# Shaping a minibinder for a phosphotransferase system IIB component

An exposed β-strand poses a mixed chemical problem. Its backbone offers hydrogen bonds, but a partner must also accommodate the nonpolar and charged side chains around it. Such a site lies on our target, the phosphotransferase system IIB component from Clostridium.

Target sequence: MNTELTKSAEDILGFIGYEDNIVSVGNCTTRLRLNLRDKRKVDVGQFKKVEGVLGIVETKEQLQIILEPKKAKILITEFKKVYEFKNRI

Starting minibinder, 80 residues: NEEEEGEASREPILLYFGKFKVTLTRRGKVFRIAIRKAKESALPEAERNIKMVVREDGFKVKSFDMEPNGNGYAAILRLQ

Predicted structure:
């Protein structure tokens, strides 16, 4: 579980254009909620390959990544760890 | 109960569920839904996933009605 979800978190980061493309990271219970600098960098087609990802929502304001309910807590935690490690201050 | 500015001009929300392409457009207490690339046998899964997304946005689903439309399906999801 954890090893697959760590890779999922890393894949998500890459498919949204890496940490430099992220303005902010948020979440609800089952979604990552991302404000991005350039939504054209998002590789929408690749998300179907990511374990734990059910789909994505594109709105004018946000990209949201919809996660499988049973995996969501772990995957959100892993994504925030990966993002904070690469973008930390 | 709806607080919004610009409600009448909301952009469509695009959802990707593996093979499905789903477009939701909100009009008050209704989502107008276009479902592309889904076979009839996959429609129950599409309905479950659409309802899940809407419920996680904090809405309660009153009804979901779907019918063939062109090369895909159209649905109306009504909110409580």
């Amino acid at each position: 579980m954890n090893t697959e979800l760590t890779k999922s978190a890393e894949d998500i980061l890459g498919f949204i254009g890496y940490e430099d493309n992220i303005v902010s990271v948020g979440n609800c219970t089952t979604r990552l909620r991302l404000n991005l600098r350039d939504k054209r960098k998002v590789d929408v087609g690749q998300f179907k390959k990511v374990e734990g990802v059910l789909g994505i929502v594109e709105t004018k304001e946000q990209l949201q990544i919809i996660l499988e309910p049973k995996k969501a807590k772990i995957l959100i935690t892993e994504f925030k760890k990966v993002y904070e490690f690469k973008n930390r201050i | 109960n709806e607080e919004e500015e610009g409600e009448a001009s909301r952009e469509p929300i695009l959802l990707y569920f593996g093979k499905f392409k789903v477009t939701l457009t909100r009009r008050g207490k209704v989502f107008r839904i276009a479902i592309r690339k889904a076979k009839e046998s996959a429609l129950p899964e599409a309905e479950r996933n659409i309802k899940m997304v809407v419920r996680e946005d904090g809405f309660k689903v009153k009804s979901f009605d779907m019918e063939p439309n062109g090369n895909g399906y159209a649905a109306i999801l009504r909110l409580q």

All structures and binding outcomes here are computed predictions, not measurements. Each trial is compared with the baseline, the best design up to that point.

## Trial 1

The binder receives aspartate in place of Val53, a helix residue that rests against target Ile66 and hydrogen-bonds through its backbone to target Arg31. With this change, predicted affinity falls. No reliable binding pose emerges, perhaps because a carboxylate is costly to bury beside isoleucine. Valine stays.

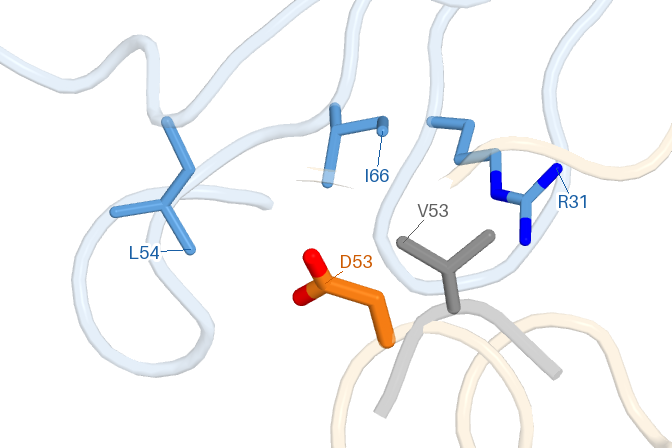
Aspartate (orange) in place of Val53 (gray), overlaid on the earlier pose, with target Arg31, Leu54 and Ile66 (blue). The close-ups each come from a single predicted structure, whose polar contacts are dashed; some don't hold up in repeat predictions, and the text doesn't count them.

## Trial 2

The binder's first strand takes methionine in place of Leu14, phenylalanine in place of Tyr16 and tyrosine in place of Phe17. On the target, Leu14 grazes Ile56, Val57 and Glu58, Tyr16 lies against Val44 and Ile56, and Phe17 meets Leu54. This variant should bind about as avidly as the baseline, which stands.

Met14 and Phe16 form backbone hydrogen bonds with target Ile56 and Leu54, respectively. Phe16 leans on target Lys48 and Gly55, while Tyr17 has no lasting partner. Gains and losses may cancel.

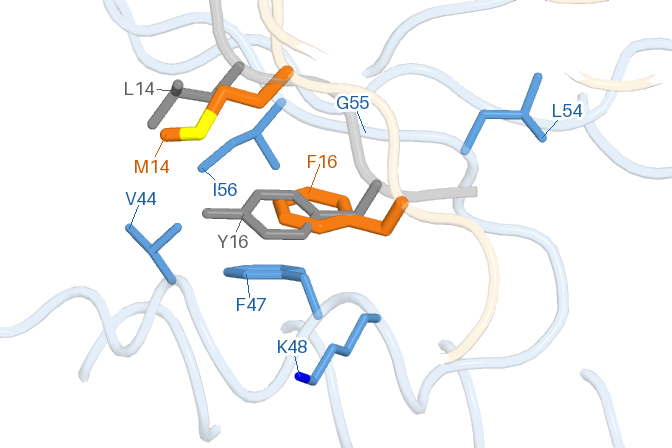
Phenylalanine in place of Tyr16 and methionine in place of Leu14, with the old binder overlaid on the new pose, near target Lys48, Leu54 and Ile56.

## Trial 3

The binder's helix takes glutamine in place of both Val53, which contacts target Ile66 and Arg31, and Asp57, which forms a salt bridge with that arginine. The pair lowers predicted affinity and is set aside. The complex cannot be modelled reliably; losing either the charge pairing or the nonpolar contact could be responsible.

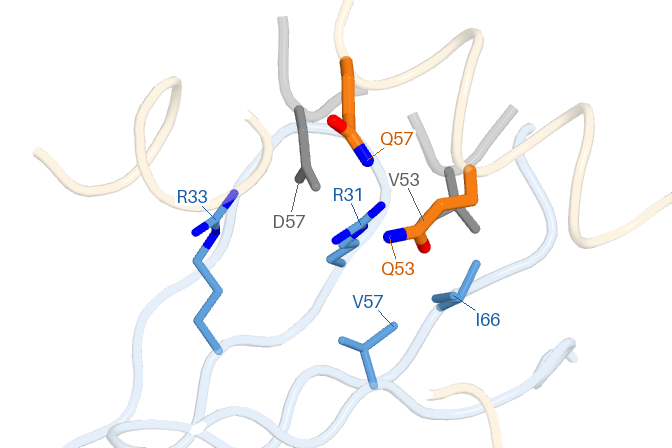
Glutamine in place of Val53 and Asp57, near target Arg31, Arg33, Val57 and Ile66.

## Trial 4

Lysine goes in place of both Leu14 and Tyr16, and glutamate in place of Asp65. Leu14 skims the target strand, Tyr16 touches target Val44 and Ile56, and Asp65 has no stable contact. These changes leave the predicted hold looser, with no dependable pose, and are dropped. Lysine's charge may suit the nonpolar patch poorly.

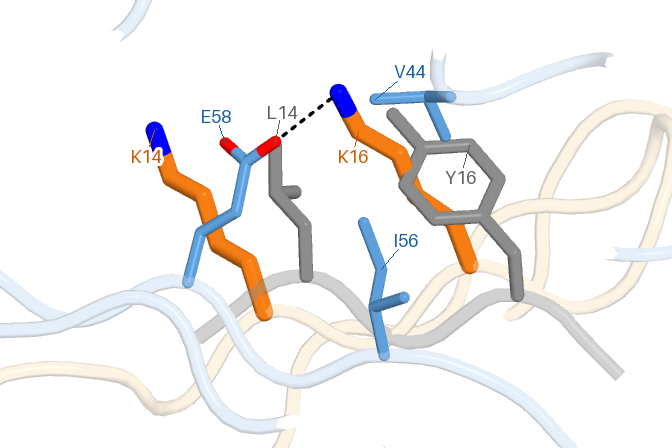
Lysine in place of Tyr16 and Leu14, near target Val44, Ile56 and Glu58.

## Trial 5

The binder takes proline in place of Gly18, a loop residue grazing target Lys48, and glutamine in place of Glu56, a helix residue that touches and hydrogen-bonds to target Thr30. Predicted binding is greatly improved, and both changes enter the baseline.

Pro18 rests on target Phe47, and Gln56 hydrogen-bonds to target Thr30 and Arg31. Binder Tyr16 gains contact with Phe47 and a hydrogen bond to target Glu58, which Leu14 now lies against, although binder Ile13, Met52 and Val53 each lose a contact. Proline may stiffen the end of the strand while the amide links two polar partners, but their contributions cannot be separated.

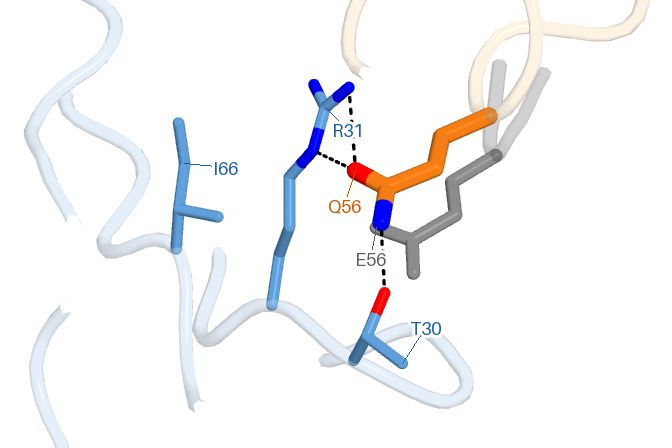
Glutamine in place of Glu56, near target Thr30, Arg31 and Ile66.

## Trial 6

Histidine goes in place of Leu14, and valine in place of both Leu15 and Met52. Leu14 pairs backbones with target Glu58, Leu15 covers target Val57, and Met52 brushes target Ile66. This binder is expected to bind far less avidly than the baseline and is discarded. It finds no convincing pose, possibly because the shorter valines leave gaps in the packing of strand and helix.

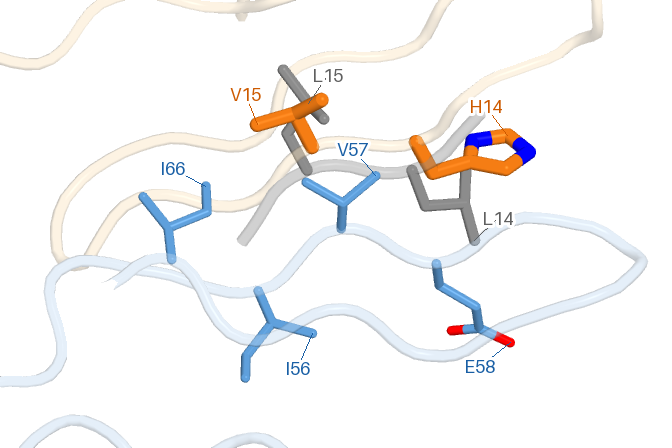
Histidine in place of Leu14 and valine in place of Leu15, overlaid on the earlier pose, near target Val57, Glu58 and Ile66.

## Trial 7

The binder receives lysine in place of Asn69, a loop residue without lasting target contact. The change raises predicted affinity and is carried forward. Lysine has no lasting partner either, so the contacts do not explain the gain.

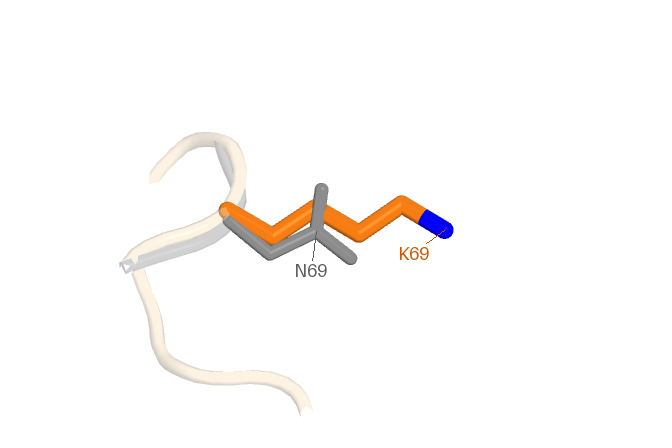
Lysine in place of Asn69, with no target residue near enough to draw.

## Trial 8

Glutamine goes in place of Phe17, and leucine in place of both Pro18 and Asp57. On the target, Phe17 covers Gly55 and Ile66, Pro18 meets Phe47, and Asp57 forms salt bridges with Arg31 and Arg33. The changes leave the modelled hold much looser, and the baseline stands. No trustworthy pose remains, plausibly because an aromatic ring, a rigid loop residue and a charge disappear together.

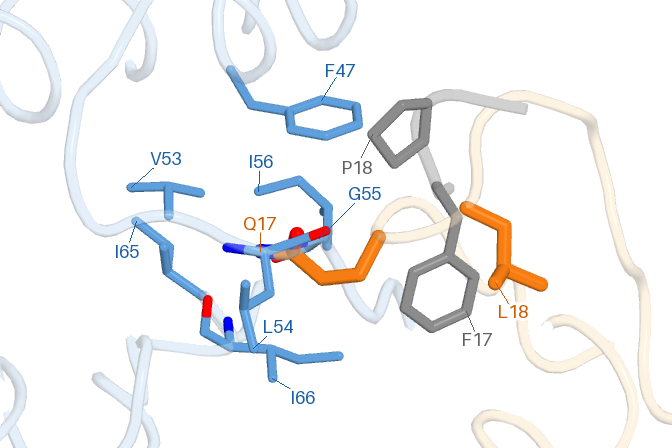
Glutamine in place of Phe17 and leucine in place of Pro18, overlaid on the earlier pose, near target Phe47, Gly55 and Ile66.

## Trial 9

The binder takes aspartate in place of Glu11, valine in place of Leu14 and alanine in place of Val22. Loop residue Glu11 touches target Lys60, Leu14 lies along target Glu58, and Val22, on the second strand, has no stable contact. Computed binding is improved, and all three join the baseline.

Asp11 still meets Lys60, though near the like charge of target Glu61. Val14 keeps the backbone bond to Glu58, and binder Phe17 regains target Leu54. Valine's preference for strands may help at position 14, but no change is tested alone.

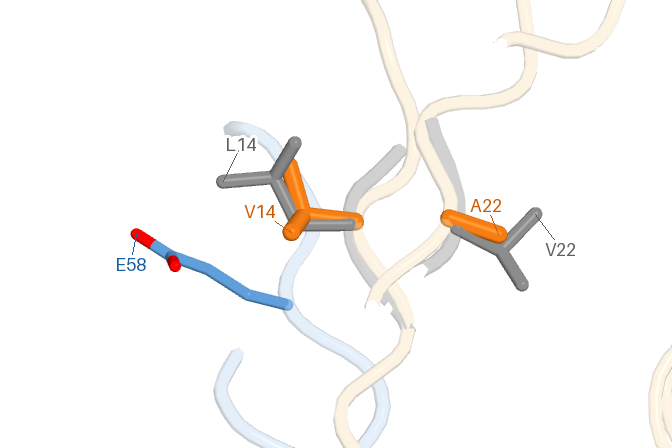
Valine in place of Leu14 and alanine in place of Val22, with target Glu58.

## Trial 10

Aspartate goes in place of Leu15, which touches target Val57, and alanine in place of Phe17, which covers target Leu54, Gly55 and Ile66. With the binder so modified, predicted affinity falls sharply, and neither change is kept. No reliable pose emerges, probably because a charge and a methyl group cover this nonpolar surface poorly.

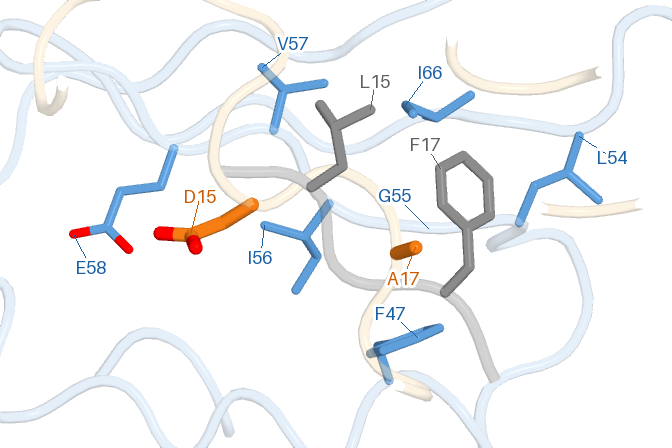
Alanine in place of Phe17 and aspartate in place of Leu15, overlaid on the earlier pose, near target Leu54, Val57 and Ile66.

## Trial 11

The binder receives lysine in place of Pro12, a loop residue that only brushes target Glu58 and Thr59. It is expected to bind less avidly than the baseline, so proline stays. Lys12 skims those residues and target Lys60, while binder Asp11 loses its contact with Lys60. A more flexible loop may be the cause.

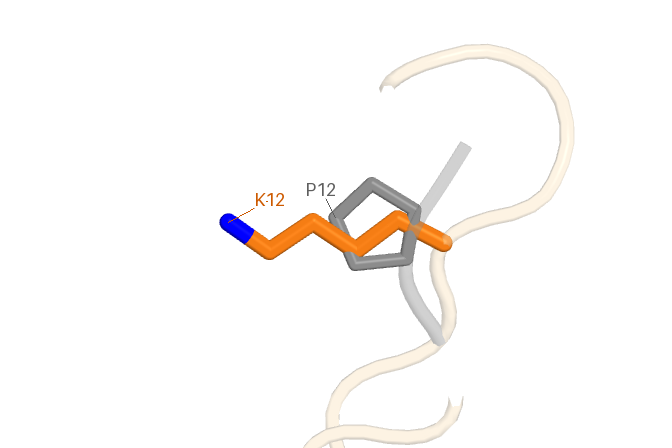
Lysine in place of Pro12, with no target residue near enough to draw.

## Trial 12

The same loop takes valine in place of Pro12, the light contact with target Glu58 and Thr59. This lowers predicted affinity and is dropped. Val12 grazes the same pair, and binder Asp11 again leaves target Lys60. Two unlike side chains giving similar results suggest that proline's backbone constraint is what matters.

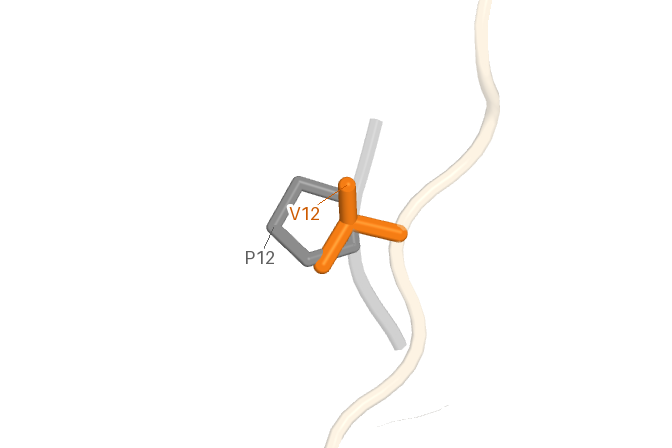
Valine in place of Pro12, with no target residue within drawing range.

## Trial 13

The helix takes valine in place of Met52, which scarcely reaches target Ile66. The change leaves the predicted hold far looser, without a dependable pose, and methionine stays. So faint a contact does not explain the loss. Valine, a β-branched residue, may destabilize the helix or its packing within the binder, which could also account for trial 6.

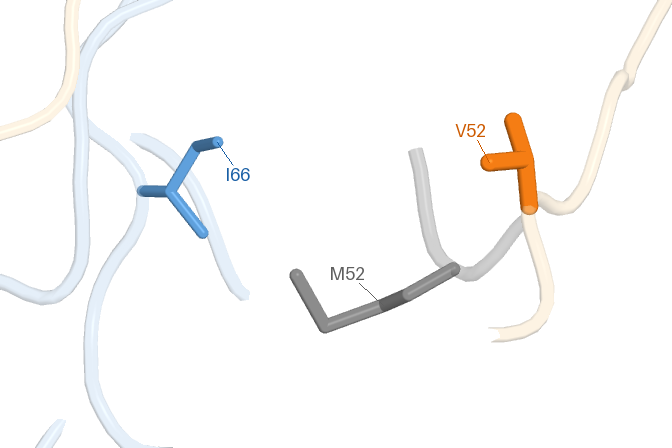
Valine in place of Met52, overlaid on the earlier pose, near target Ile66.

## Trial 14

Proline goes in place of Asp11, beside target Lys60, and methionine in place of Tyr16. On the target, Tyr16 lies against Val44, Phe47 and Ile56, pairs backbones with Ile56 and hydrogen-bonds to Glu58. Predicted binding is severely impaired, and the baseline stands.

Pro11 still touches Lys60, but Met16 keeps only Val44 and the backbone bond. Losing the ring and hydroxyl is a likely cause, though proline may contribute.

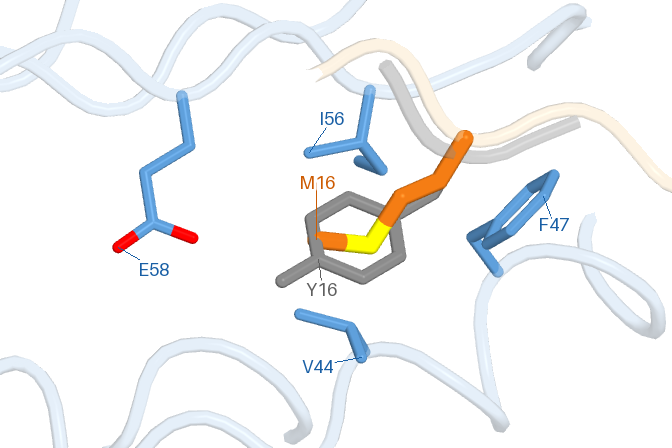
Methionine in place of Tyr16, near target Val44, Phe47, Ile56 and Glu58.

## Trial 15

The binder takes proline in place of Asp11, tyrosine in place of Phe17 and serine in place of Pro18. On the target, Asp11 meets Lys60, Phe17 covers Leu54, Gly55 and Ile66, and Pro18 touches Phe47. Through these changes, computed affinity falls steeply, and none is kept.

Pro11 retains Lys60, Tyr17 retains only Leu54, and Ser18 merely skims the surface. Binder Tyr16 also loses Phe47, so thinner nonpolar packing is a plausible explanation.

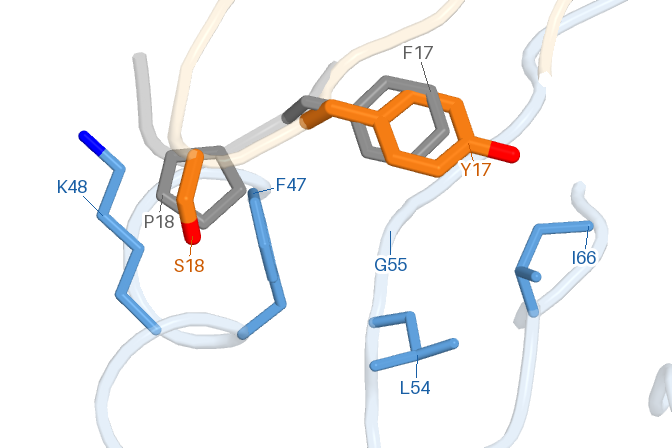
Tyrosine in place of Phe17 and serine in place of Pro18, near target Phe47, Leu54, Gly55 and Ile66.

## Trial 16

Methionine goes in place of Phe17, the ring over target Leu54, Gly55 and Ile66. The variant is predicted to bind less avidly than the baseline and is set aside. Met17 keeps only Leu54, while binder Leu15 loses target Val57 and Tyr16 loses target Phe47. Since methionine is also nonpolar, the ring's shape probably helps seat its neighbors.

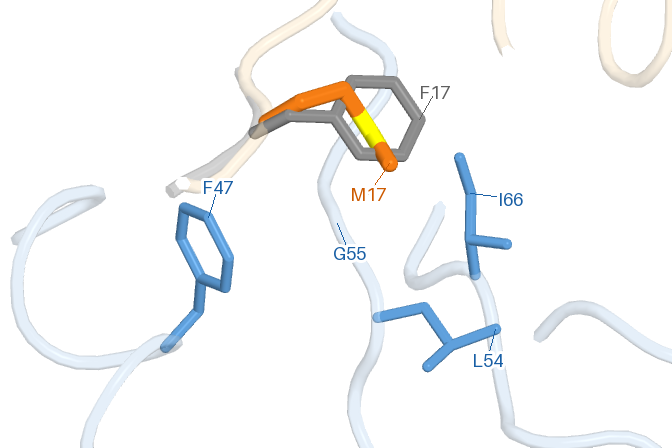
Methionine in place of Phe17, near target Phe47, Leu54, Gly55 and Ile66.

## Trial 17

Valine goes in place of Asp11, beside target Lys60, and alanine in place of Leu15 and Val53. The latter two both touch target Val57, and the Val53 backbone bonds to target Arg31. The combination greatly lowers predicted affinity and is discarded. No convincing pose appears, perhaps because two alanines are too small to cover Val57.

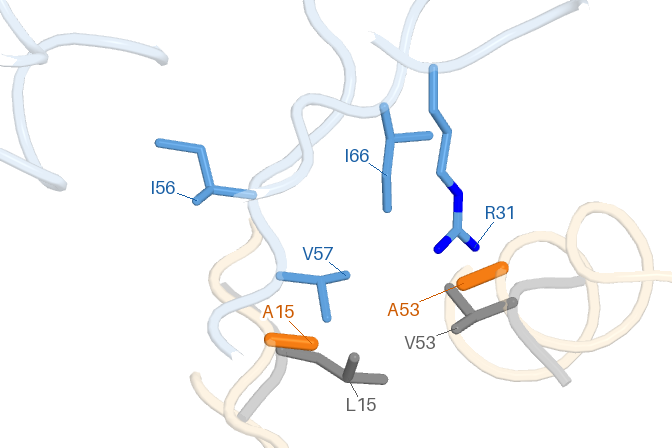
Alanine in place of Val53 and Leu15, near target Arg31, Val57 and Ile66.

## Trial 18

The first strand takes alanine in place of Val14, tyrosine in place of Leu15 and lysine in place of Tyr16. On the target, Val14 and Tyr16 bond to Glu58, Leu15 touches Val57, and Tyr16 covers Val44, Phe47 and Ile56. The changes leave the modelled hold much looser and are dropped.

The backbone bonds survive and Tyr15 meets Val57, but Lys16 rests only against Val44. The binder shifts, gaining contacts through Ile13, Pro18 and Met52 while losing some through Asp11 and Phe17. Backbone pairing apparently cannot make up for poorly matched side chains.

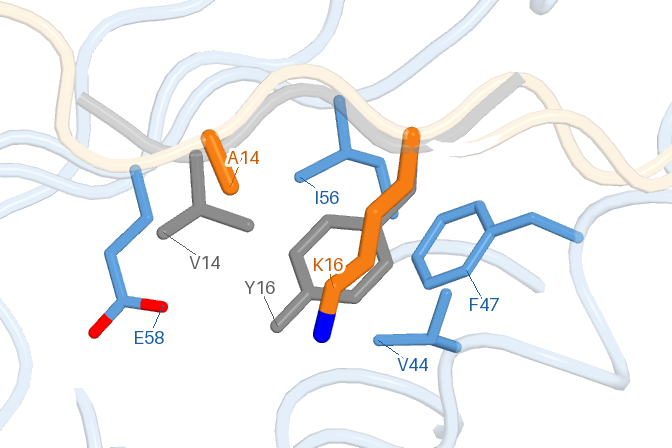
Lysine in place of Tyr16 and alanine in place of Val14, near target Val44, Phe47, Ile56 and Glu58.

## Trial 19

Lysine goes in place of Val14, the backbone partner of target Glu58, and aspartate in place of Tyr16, which covers target Val44, Phe47 and Ile56. Predicted binding is impaired, and the baseline stands.

Both backbone bonds persist, and Asp16 touches Val44 and Phe47, but it lacks tyrosine's packing against Ile56 and hydrogen bond to Glu58. These losses may explain the decline, although lysine could share responsibility.

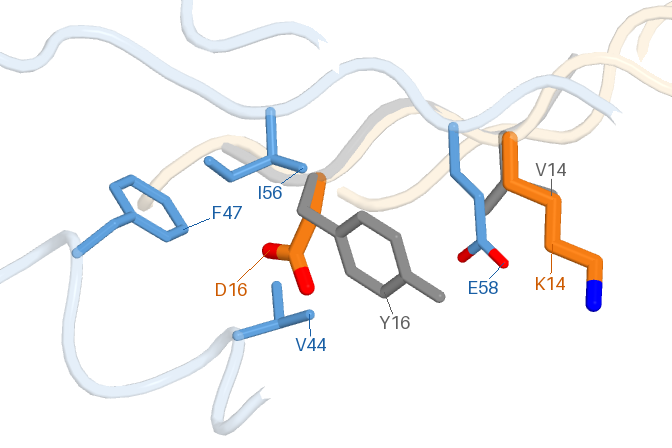
Aspartate in place of Tyr16 and lysine in place of Val14, near target Val44, Phe47, Ile56 and Glu58.

## What the target wants from a binder

The best design is that of trial 9, predicted to bind far better than the start, with a confidently modelled interface. It carries Asp11, Val14, Pro18, Ala22, Gln56 and Lys69.

Final sequence: NEEEEGEASRDPIVLYFPKFKATLTRRGKVFRIAIRKAKESALPEAERNIKMVVRQDGFKVKSFDMEPKGNGYAAILRLQ

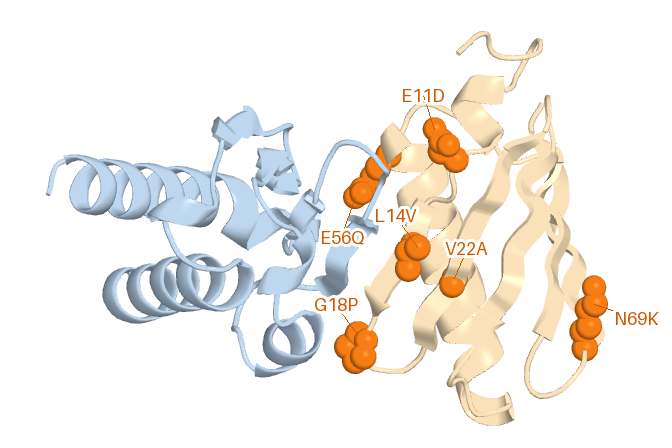
The final complex, with the target pale blue, the binder pale orange and side chains that differ from the start as orange spheres.

The predictions favor a binder strand whose positions 14 and 16 pair with the backbone of target Glu58 and Ile56. Its preferred side chains are leucine at 15 over target Val57, tyrosine at 16 against target Val44, Phe47 and Ile56, and phenylalanine at 17 over target Leu54, Gly55 and Ile66, followed by proline at 18 against Phe47. On the binder's helix, they favor nonpolar valine at 53, an amide at 56 for target Thr30 and Arg31, and a carboxylate at 57 for Arg31. Several of these preferences rest on changes made in groups.

The predictions disfavor charged or much smaller side chains at binder positions 15 to 17 and 53. They also favor keeping Pro12 and Met52, where the replacements tried weaken computed binding even though both residues hardly reach the target.